Biochemist: The target is bacteriohemerythrin from Azospirillum: MPYIIWRSRMSVGIERIDEDHKQMIRCVNDLDTAINQAVYDPRLTAQTLLSLCQYTKSHFDREEMLMRAVEYPDFAVHKHQHDTARAMLQDICESFMQAPEKAVAERIYKFAADWLVQHILIADMKMVPHIVGTATPAPALAPVPSAVS

The starting antibody Fv, numbered sequentially along each chain, is: VH: DVQLQESGPSLVKPSQTLSLTCSVTGDSKSDNYWSWIRKFPGNRLEYMGFVDNEDVTGYNPSLKSRISITRDTSKNQYYLDLNSVTTEDTATYYCANDRLGYWGQGTLVTVSA VL: DIVLTQSPATLSVTPGNSVSLSCRASQSVSMFLHWYQQKSHESPRLLIKYADKRVSGIPSRFSGSGSGTDFTLSINSVETEDFGMYFCQQSYSANATFGGGTKLEIK

Predicted structure:
């Protein structure tokens, strides 16, 4: 599976949020790498999952603060998406720590890769006109490269 | 354990407002989502909406002009108001935790003249 | 709205046999698909969350599979207490819609 590649078209125009998205992509790619080690290492996988979960929670908090500050009209819908993802990640990460099976990690990776890309390309991009304040159009989006799994 | 219990009238006349209360016990925190769901006589479930611990709400678009979900944190209670009811609103009403894993027992509300 | 289509609407089975219930979403809901059981005069009971994660206390004869748009609830060796209604629900959107249900009944 090719890594998820950051492209400038994913930018929401706010450096701190763009850095968050880049870091989340890195965490997902690191998880793919950990899962595909020649010898499965549940400790490395657990460390990568914990980092993903912790960073995702912090990132969602920062986006929500920004959305409140600019009075983003779709805040409730967007926050619901964050809260749904927070709950799922917490539940699955806790399950992995209790029973660190490779198959569980693979499922978390697939969710994170699929959901994160969709969230950036669709939900977070809807914030752009409200954040930058100058009706500057977002760059045209291209499909994020993906591999057949 | 978290316990949820619905209370309110079992009979409401058309055009009136249906008002229900969800009382929550056993929860030491107020950081959960509270949803209202109803079940029609034909065994169809309908998600109505939610309120969270920051008073953010989201409503089913088909109900958005008639529905209000609110909370009172001092009483650990959550409320449903559904305005301008018709006989089509006859259903069993449930309150549920934000992940829909904890449900109240449900309360049947009949809308009849 | 995301429409969940459950099939079949009714499924008659002899206890001891295995069954599969289908839920199809009108658009991808990722893994945010959950399965409930509801017996007569009871509240819904969550069986499976996030497509395939069995809730604590649910018998191992229940399992879930799928992602995206197509999901399946499987019940191996149906027992008499399993008869009732089964619903899928998605939590991908803020309007967390339910499917129309499958009635599991004794043959």

Structural biologist: All structures and binding outcomes here are computed predictions, not experimental measurements.

Biochemist: What happens with heavy-chain valine 56 to proline plus light-chain tyrosine 50 to alanine?

Structural biologist: Computed binding goes down sharply. In the parent, Val56 in CDR-H2 rests against the target's Phe75 and Ala76, and Tyr50 in CDR-L2 covers its Met88 and Asp91. The variant has no reliable pose, so lost packing is only a plausible cause, and either mutation could be responsible.

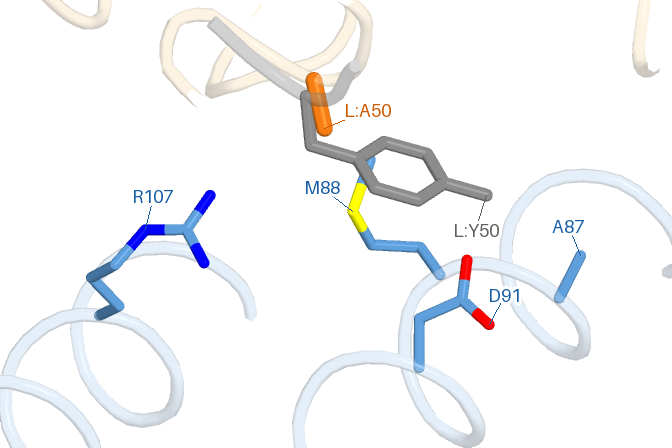
Light-chain tyrosine 50 to alanine near the target's Met88 and Asp91, with the old side chain gray, the new one orange and target residues blue. Here and below, any dashes link polar atoms that lie close in one sampled model; the text counts only contacts that most of the models share.

Biochemist: And light-chain tyrosine 50 to valine with lysine 53 to glutamine?

Structural biologist: That also ranks far worse, with no trustworthy placement. The parent's Lys53 forms a salt bridge with the target's Asp91 and a hydrogen bond to its Ser95. Glutamine lacks the charge and valine lacks tyrosine's reach, but their effects cannot be separated.

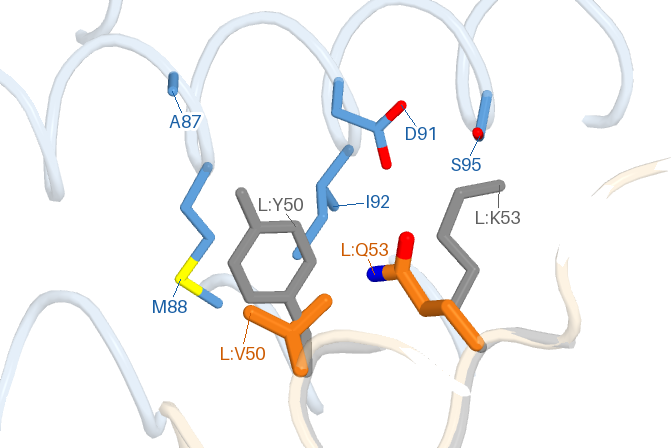
Light-chain tyrosine 50 to valine and lysine 53 to glutamine, overlaid on the parent's pose near the target's Met88, Asp91 and Ser95.

Biochemist: What about heavy-chain tyrosine 33 to histidine?

Structural biologist: Computed binding is essentially unchanged. Tyr33 in CDR-H1 lies against the target's Asp83 and hydrogen-bonds to it, whereas histidine only grazes its His80. Light-chain Lys53 also loses its packing on the target's Asp91. These contacts seem dispensable here, but with no gain the parent stays.

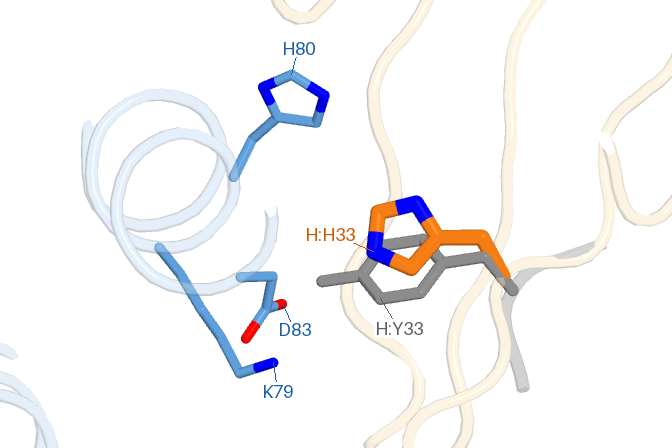
Heavy-chain tyrosine 33 to histidine beside the target's His80 and Asp83.

Biochemist: Suppose we combine heavy-chain valine 56 to alanine with light-chain alanine 94 to lysine?

Structural biologist: The pair is strongly disfavored by the calculation, which finds no convincing pose. Alanine offers less surface to the target's Phe75 and Ala76, while lysine puts a long, charged side chain where Ala94 in CDR-L3 meets the target's His80. Either might spoil the fit.

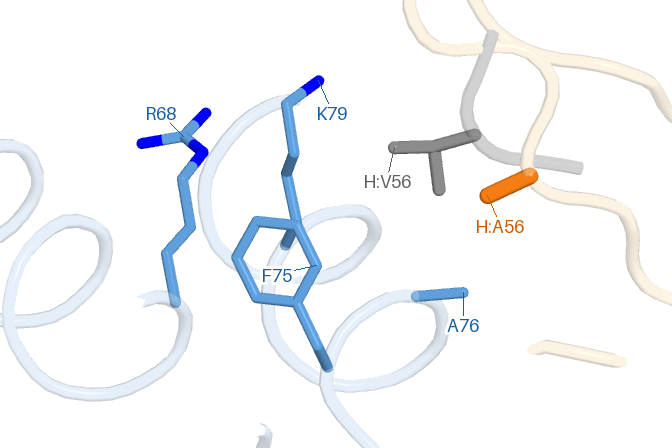
Heavy-chain valine 56 to alanine near the target's Phe75 and Ala76.

Biochemist: How does heavy-chain aspartate 52 to tryptophan fare?

Structural biologist: It is expected to reduce affinity. This CDR-H2 aspartate pairs with the target's Lys79, despite sitting near the like-charged Asp83. Tryptophan merely leans on Lys79. Light-chain Ala94 gains contact with the target's Val77, but light-chain Ser93 loses its backbone hydrogen bond to His80. The salt bridge seems worth more than added bulk.

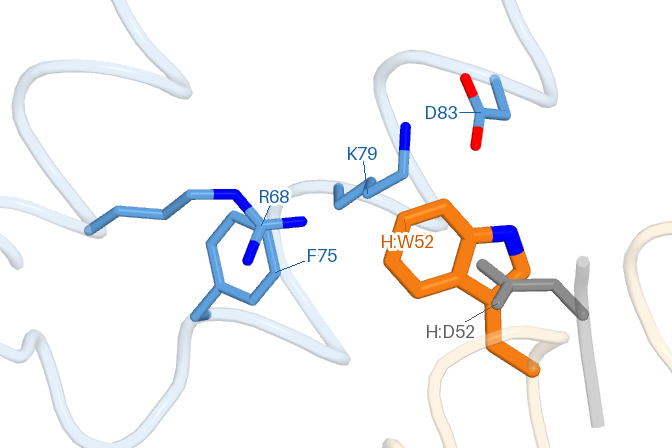
Heavy-chain aspartate 52 to tryptophan beside the target's Lys79 and Asp83.

Biochemist: What about light-chain serine 91 to glutamate with alanine 94 to proline?

Structural biologist: Computed binding goes up, and this becomes the parent. Ser91 in CDR-L3 only skims the target's His80 and Thr84; glutamate packs against Thr84 and makes a backbone hydrogen bond with His80. Proline keeps alanine's contact with His80 and adds the target's Val77, perhaps also stiffening the loop. Light-chain Lys53 gains a hydrogen bond to the target's Asp91 backbone. Neither mutation can be credited alone.

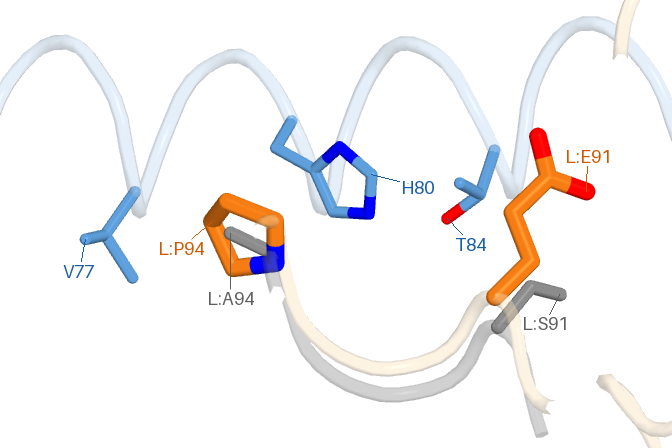
Light-chain serine 91 to glutamate and alanine 94 to proline against the target's Val77, His80 and Thr84.

Biochemist: With those in place, what does light-chain tyrosine 50 to arginine do?

Structural biologist: It is predicted to diminish binding greatly. Tyr50 packs on the target's Met88 and Asp91 and hydrogen-bonds to the Met88 backbone. Arginine still touches Met88 and forms a salt bridge with Asp91, but loses that hydrogen bond, and light-chain Asp52 stops packing on the target's Arg107. Complementary charge apparently cannot replace the fit of tyrosine's ring and hydroxyl.

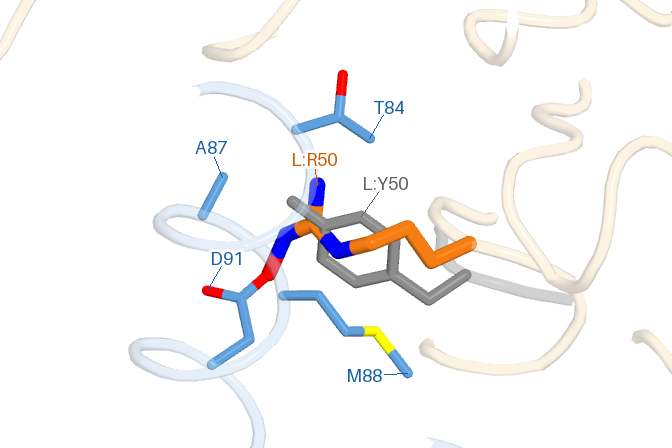
Light-chain tyrosine 50 to arginine beside the target's Met88 and Asp91.

Biochemist: And light-chain serine 30 to glutamine with lysine 53 to tyrosine?

Structural biologist: The variant ranks about level, so the parent stays. Ser30 in CDR-L1 only brushes the target's Phe111 and Trp115, while the longer glutamine hydrogen-bonds to its Gln118. Tyr53 gives up lysine's salt bridge and hydrogen bonds at the target's Asp91 and Ser95, though light-chain Tyr50 gains a hydrogen bond to Asp91. Gains and losses may cancel.

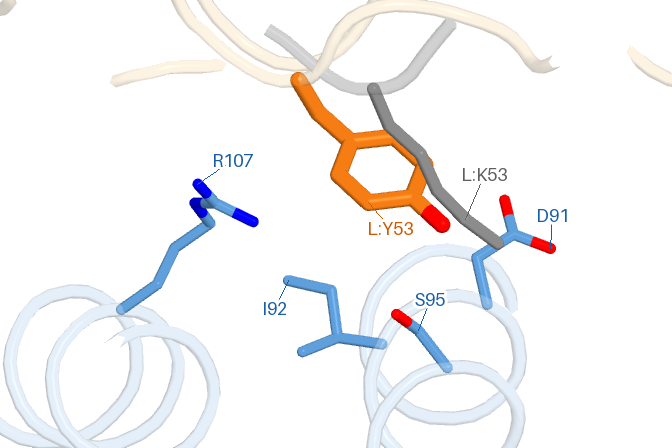
Light-chain lysine 53 to tyrosine near the target's Asp91, Ser95 and Arg107.

Biochemist: What comes of light-chain aspartate 52 to tryptophan?

Structural biologist: It is expected to enhance affinity, and it joins the parent. This CDR-L2 aspartate makes a salt bridge with the target's Arg107. Tryptophan still lies against Arg107 and also reaches the target's Ile92. Covering that nonpolar surface seems to outweigh losing both the salt bridge and light-chain Lys53's hydrogen bond to the target's Asp91 backbone. The same swap is disfavored at heavy-chain 52, where it reaches no new hydrophobic partner.

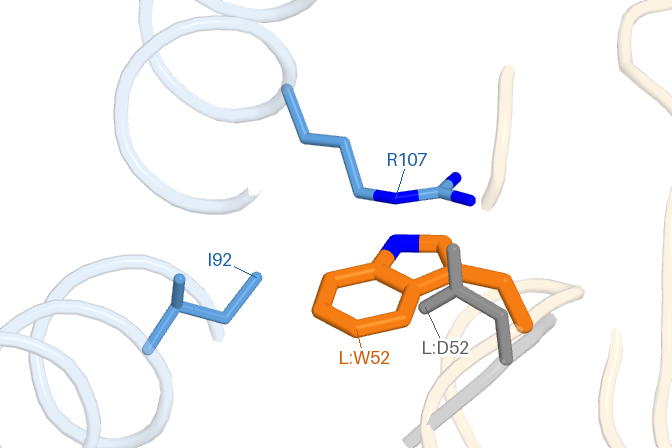
Light-chain aspartate 52 to tryptophan against the target's Ile92 and Arg107.

Biochemist: How about heavy-chain tyrosine 33 to asparagine with threonine 57 to lysine?

Structural biologist: Computed binding holds steady, and neither is kept. Tyr33 now packs and hydrogen-bonds with the target's His80 and Asp83, while asparagine makes no lasting contact. Position 57 only skirts the target's Ala76 with either residue. Again, Tyr33 seems to matter less than its contacts suggest.

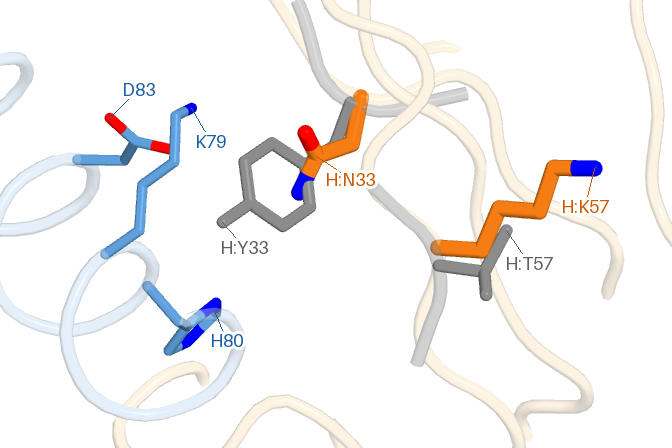
Heavy-chain tyrosine 33 to asparagine and threonine 57 to lysine, with the target's Lys79, His80 and Asp83.

Biochemist: What about heavy-chain valine 56 to isoleucine with glycine 58 to leucine?

Structural biologist: The calculation favors this pair, making it the new parent. Val56 at this stage packs only on the target's Ala76; isoleucine reaches Phe75 too. Gly58 has no stable contact, whereas leucine settles on the target's Ala76 and Val77. Light-chain Tyr92 also gains packing against the target's Trp115. Together, the larger CDR-H2 side chains probably cover a hydrophobic patch more fully.

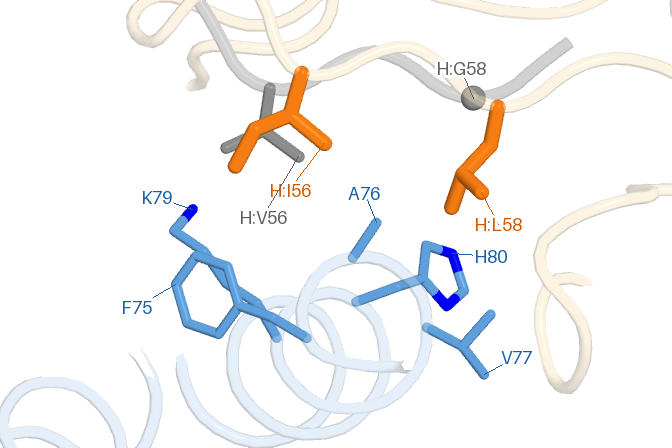
Heavy-chain valine 56 to isoleucine and glycine 58 to leucine beside the target's Phe75, Ala76 and Val77.

Biochemist: And heavy-chain serine 30 to threonine?

Structural biologist: The calculation is indifferent, so serine stays. Neither residue at this CDR-H1 position holds a contact with the target, leaving the extra methyl group little to do.

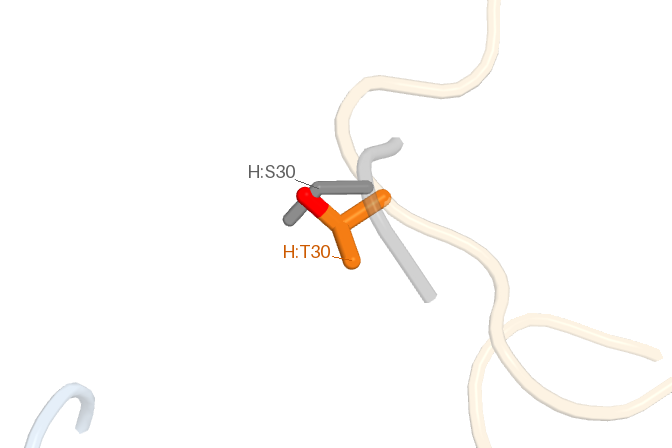
Heavy-chain serine 30 to threonine, with no target residue close enough to draw.

Biochemist: What does heavy-chain asparagine 53 to aspartate do?

Structural biologist: It ranks about the same and is not adopted. Neither side chain at this CDR-H2 position steadily engages the target, so the new charge has no partner. Light-chain Tyr92 loses its packing on the target's Trp115, without evident cost.

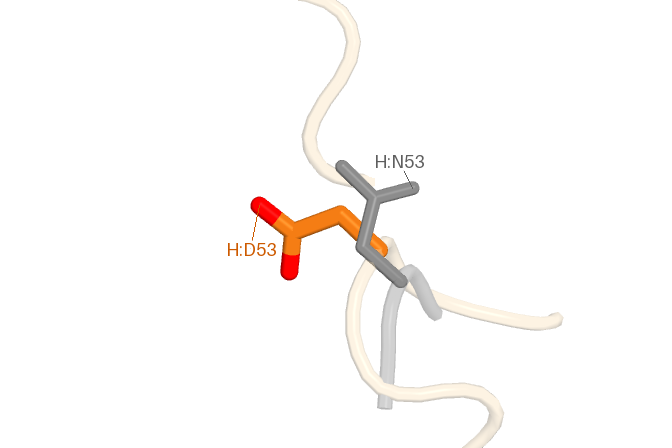
Heavy-chain asparagine 53 to aspartate, with no target residue within drawing range.

Biochemist: Suppose we pair heavy-chain arginine 99 to glutamine with light-chain tyrosine 50 to valine?

Structural biologist: Computed binding drops steeply. Arg99 in CDR-H3 rests on the target's Ala87, while glutamine hardly reaches Ala87 or Thr84. Valine keeps contact with the target's Met88 but loses tyrosine's packing on Asp91 and its hydrogen bonds to both. Light-chain Met31 gains contact with the target's Phe111. The arginine result at light-chain 50 makes losing Tyr50 a likely cause, though Gln99 may contribute.

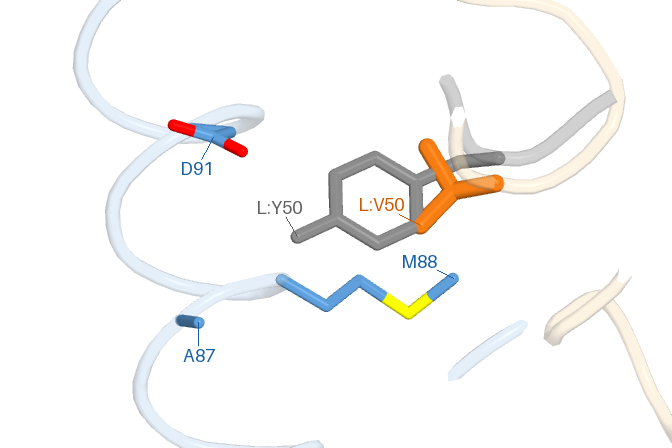
Light-chain tyrosine 50 to valine near the target's Ala87, Met88 and Asp91.

Biochemist: What about heavy-chain tyrosine 33 to phenylalanine with arginine 99 to tyrosine?

Structural biologist: This ranks worse. Phenylalanine still touches the target's Asp83, but loses the hydrogen bond to it and the packing on His80. Tyr99 keeps contact with the target's Ala87 and adds a hydrogen bond to the Asp83 backbone, and light-chain Met31 again meets the target's Phe111. The contacts don't clearly explain the decline. Since position 33 tolerates other replacements, losing Arg99 is a suspect, but an unproven one.

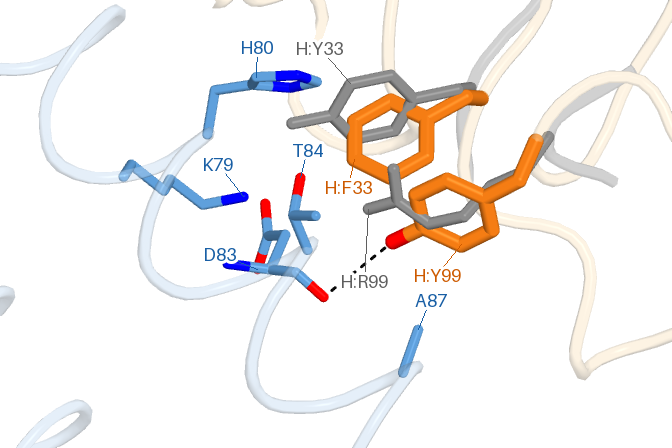
Heavy-chain tyrosine 33 to phenylalanine and arginine 99 to tyrosine near the target's His80, Asp83 and Ala87.

Biochemist: And light-chain lysine 49 to asparagine with lysine 53 to tryptophan?

Structural biologist: That is predicted to diminish binding severely. Lys49, a framework residue, forms a salt bridge with the target's Asp91; asparagine makes no lasting contact. Trp53 trades lysine's Asp91 contact and Ser95 hydrogen bond for packing on the target's Ile92, Ser95 and Val104. Light-chain Met31 gains the target's Phe111, but light-chain Trp52 loses Ile92. Removing both positive charges near Asp91 may be costly, and the neighboring tryptophans may compete for space.

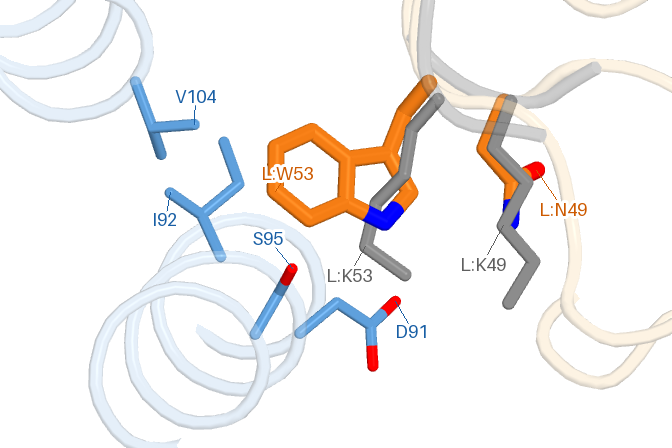
Light-chain lysine 49 to asparagine and lysine 53 to tryptophan near the target's Asp91, Ile92, Ser95 and Val104.

Biochemist: Which design comes out best overall?

Structural biologist: The one carrying heavy-chain Ile56 and Leu58 with light-chain Trp52, Glu91 and Pro94. It ranks far better than the start, and its predicted interface is confident: VH: DVQLQESGPSLVKPSQTLSLTCSVTGDSKSDNYWSWIRKFPGNRLEYMGFVDNEDITLYNPSLKSRISITRDTSKNQYYLDLNSVTTEDTATYYCANDRLGYWGQGTLVTVSA VL: DIVLTQSPATLSVTPGNSVSLSCRASQSVSMFLHWYQQKSHESPRLLIKYAWKRVSGIPSRFSGSGSGTDFTLSINSVETEDFGMYFCQQEYSPNATFGGGTKLEIK

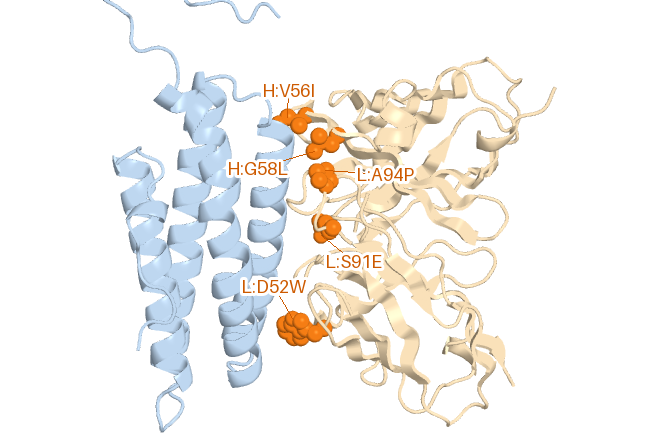
The final complex, with the target pale blue, the binder pale orange and side chains that differ from the start as orange spheres.

Biochemist: So what does this target want from a binder?

Structural biologist: The predictions favor nonpolar coverage of its helices, supported by well-placed charges. Light-chain Tyr50 looks central, laying its ring and hydroxyl against the target's Met88 and Asp91, and every variant replacing it ranks far worse. Light-chain Trp52 suits the target's Ile92, Val104 and Arg107. Light-chain Phe32, never varied, covers its Thr84, Met88, Phe111 and Trp115.

Branched hydrophobic side chains at heavy-chain 56 and 58 suit the target's Phe75, Ala76 and Val77. Light-chain Glu91 and Pro94 are favored as a pair against its Thr84, Val77 and His80.

For charge, the predictions favor keeping heavy-chain Asp52 opposite the target's Lys79 and, less certainly, light-chain Lys49 opposite its Asp91. Heavy-chain Glu54 pairs with the target's Arg68 but is untested, and heavy-chain Arg99 over its Ala87 is tentatively worth keeping.

Changes at heavy-chain 30, 33, 53 and 57 show no computed gain. The things to avoid are replacing light-chain Tyr50, removing both light-chain lysines near the target's Asp91, and trading a salt bridge for bulk that finds no new nonpolar surface.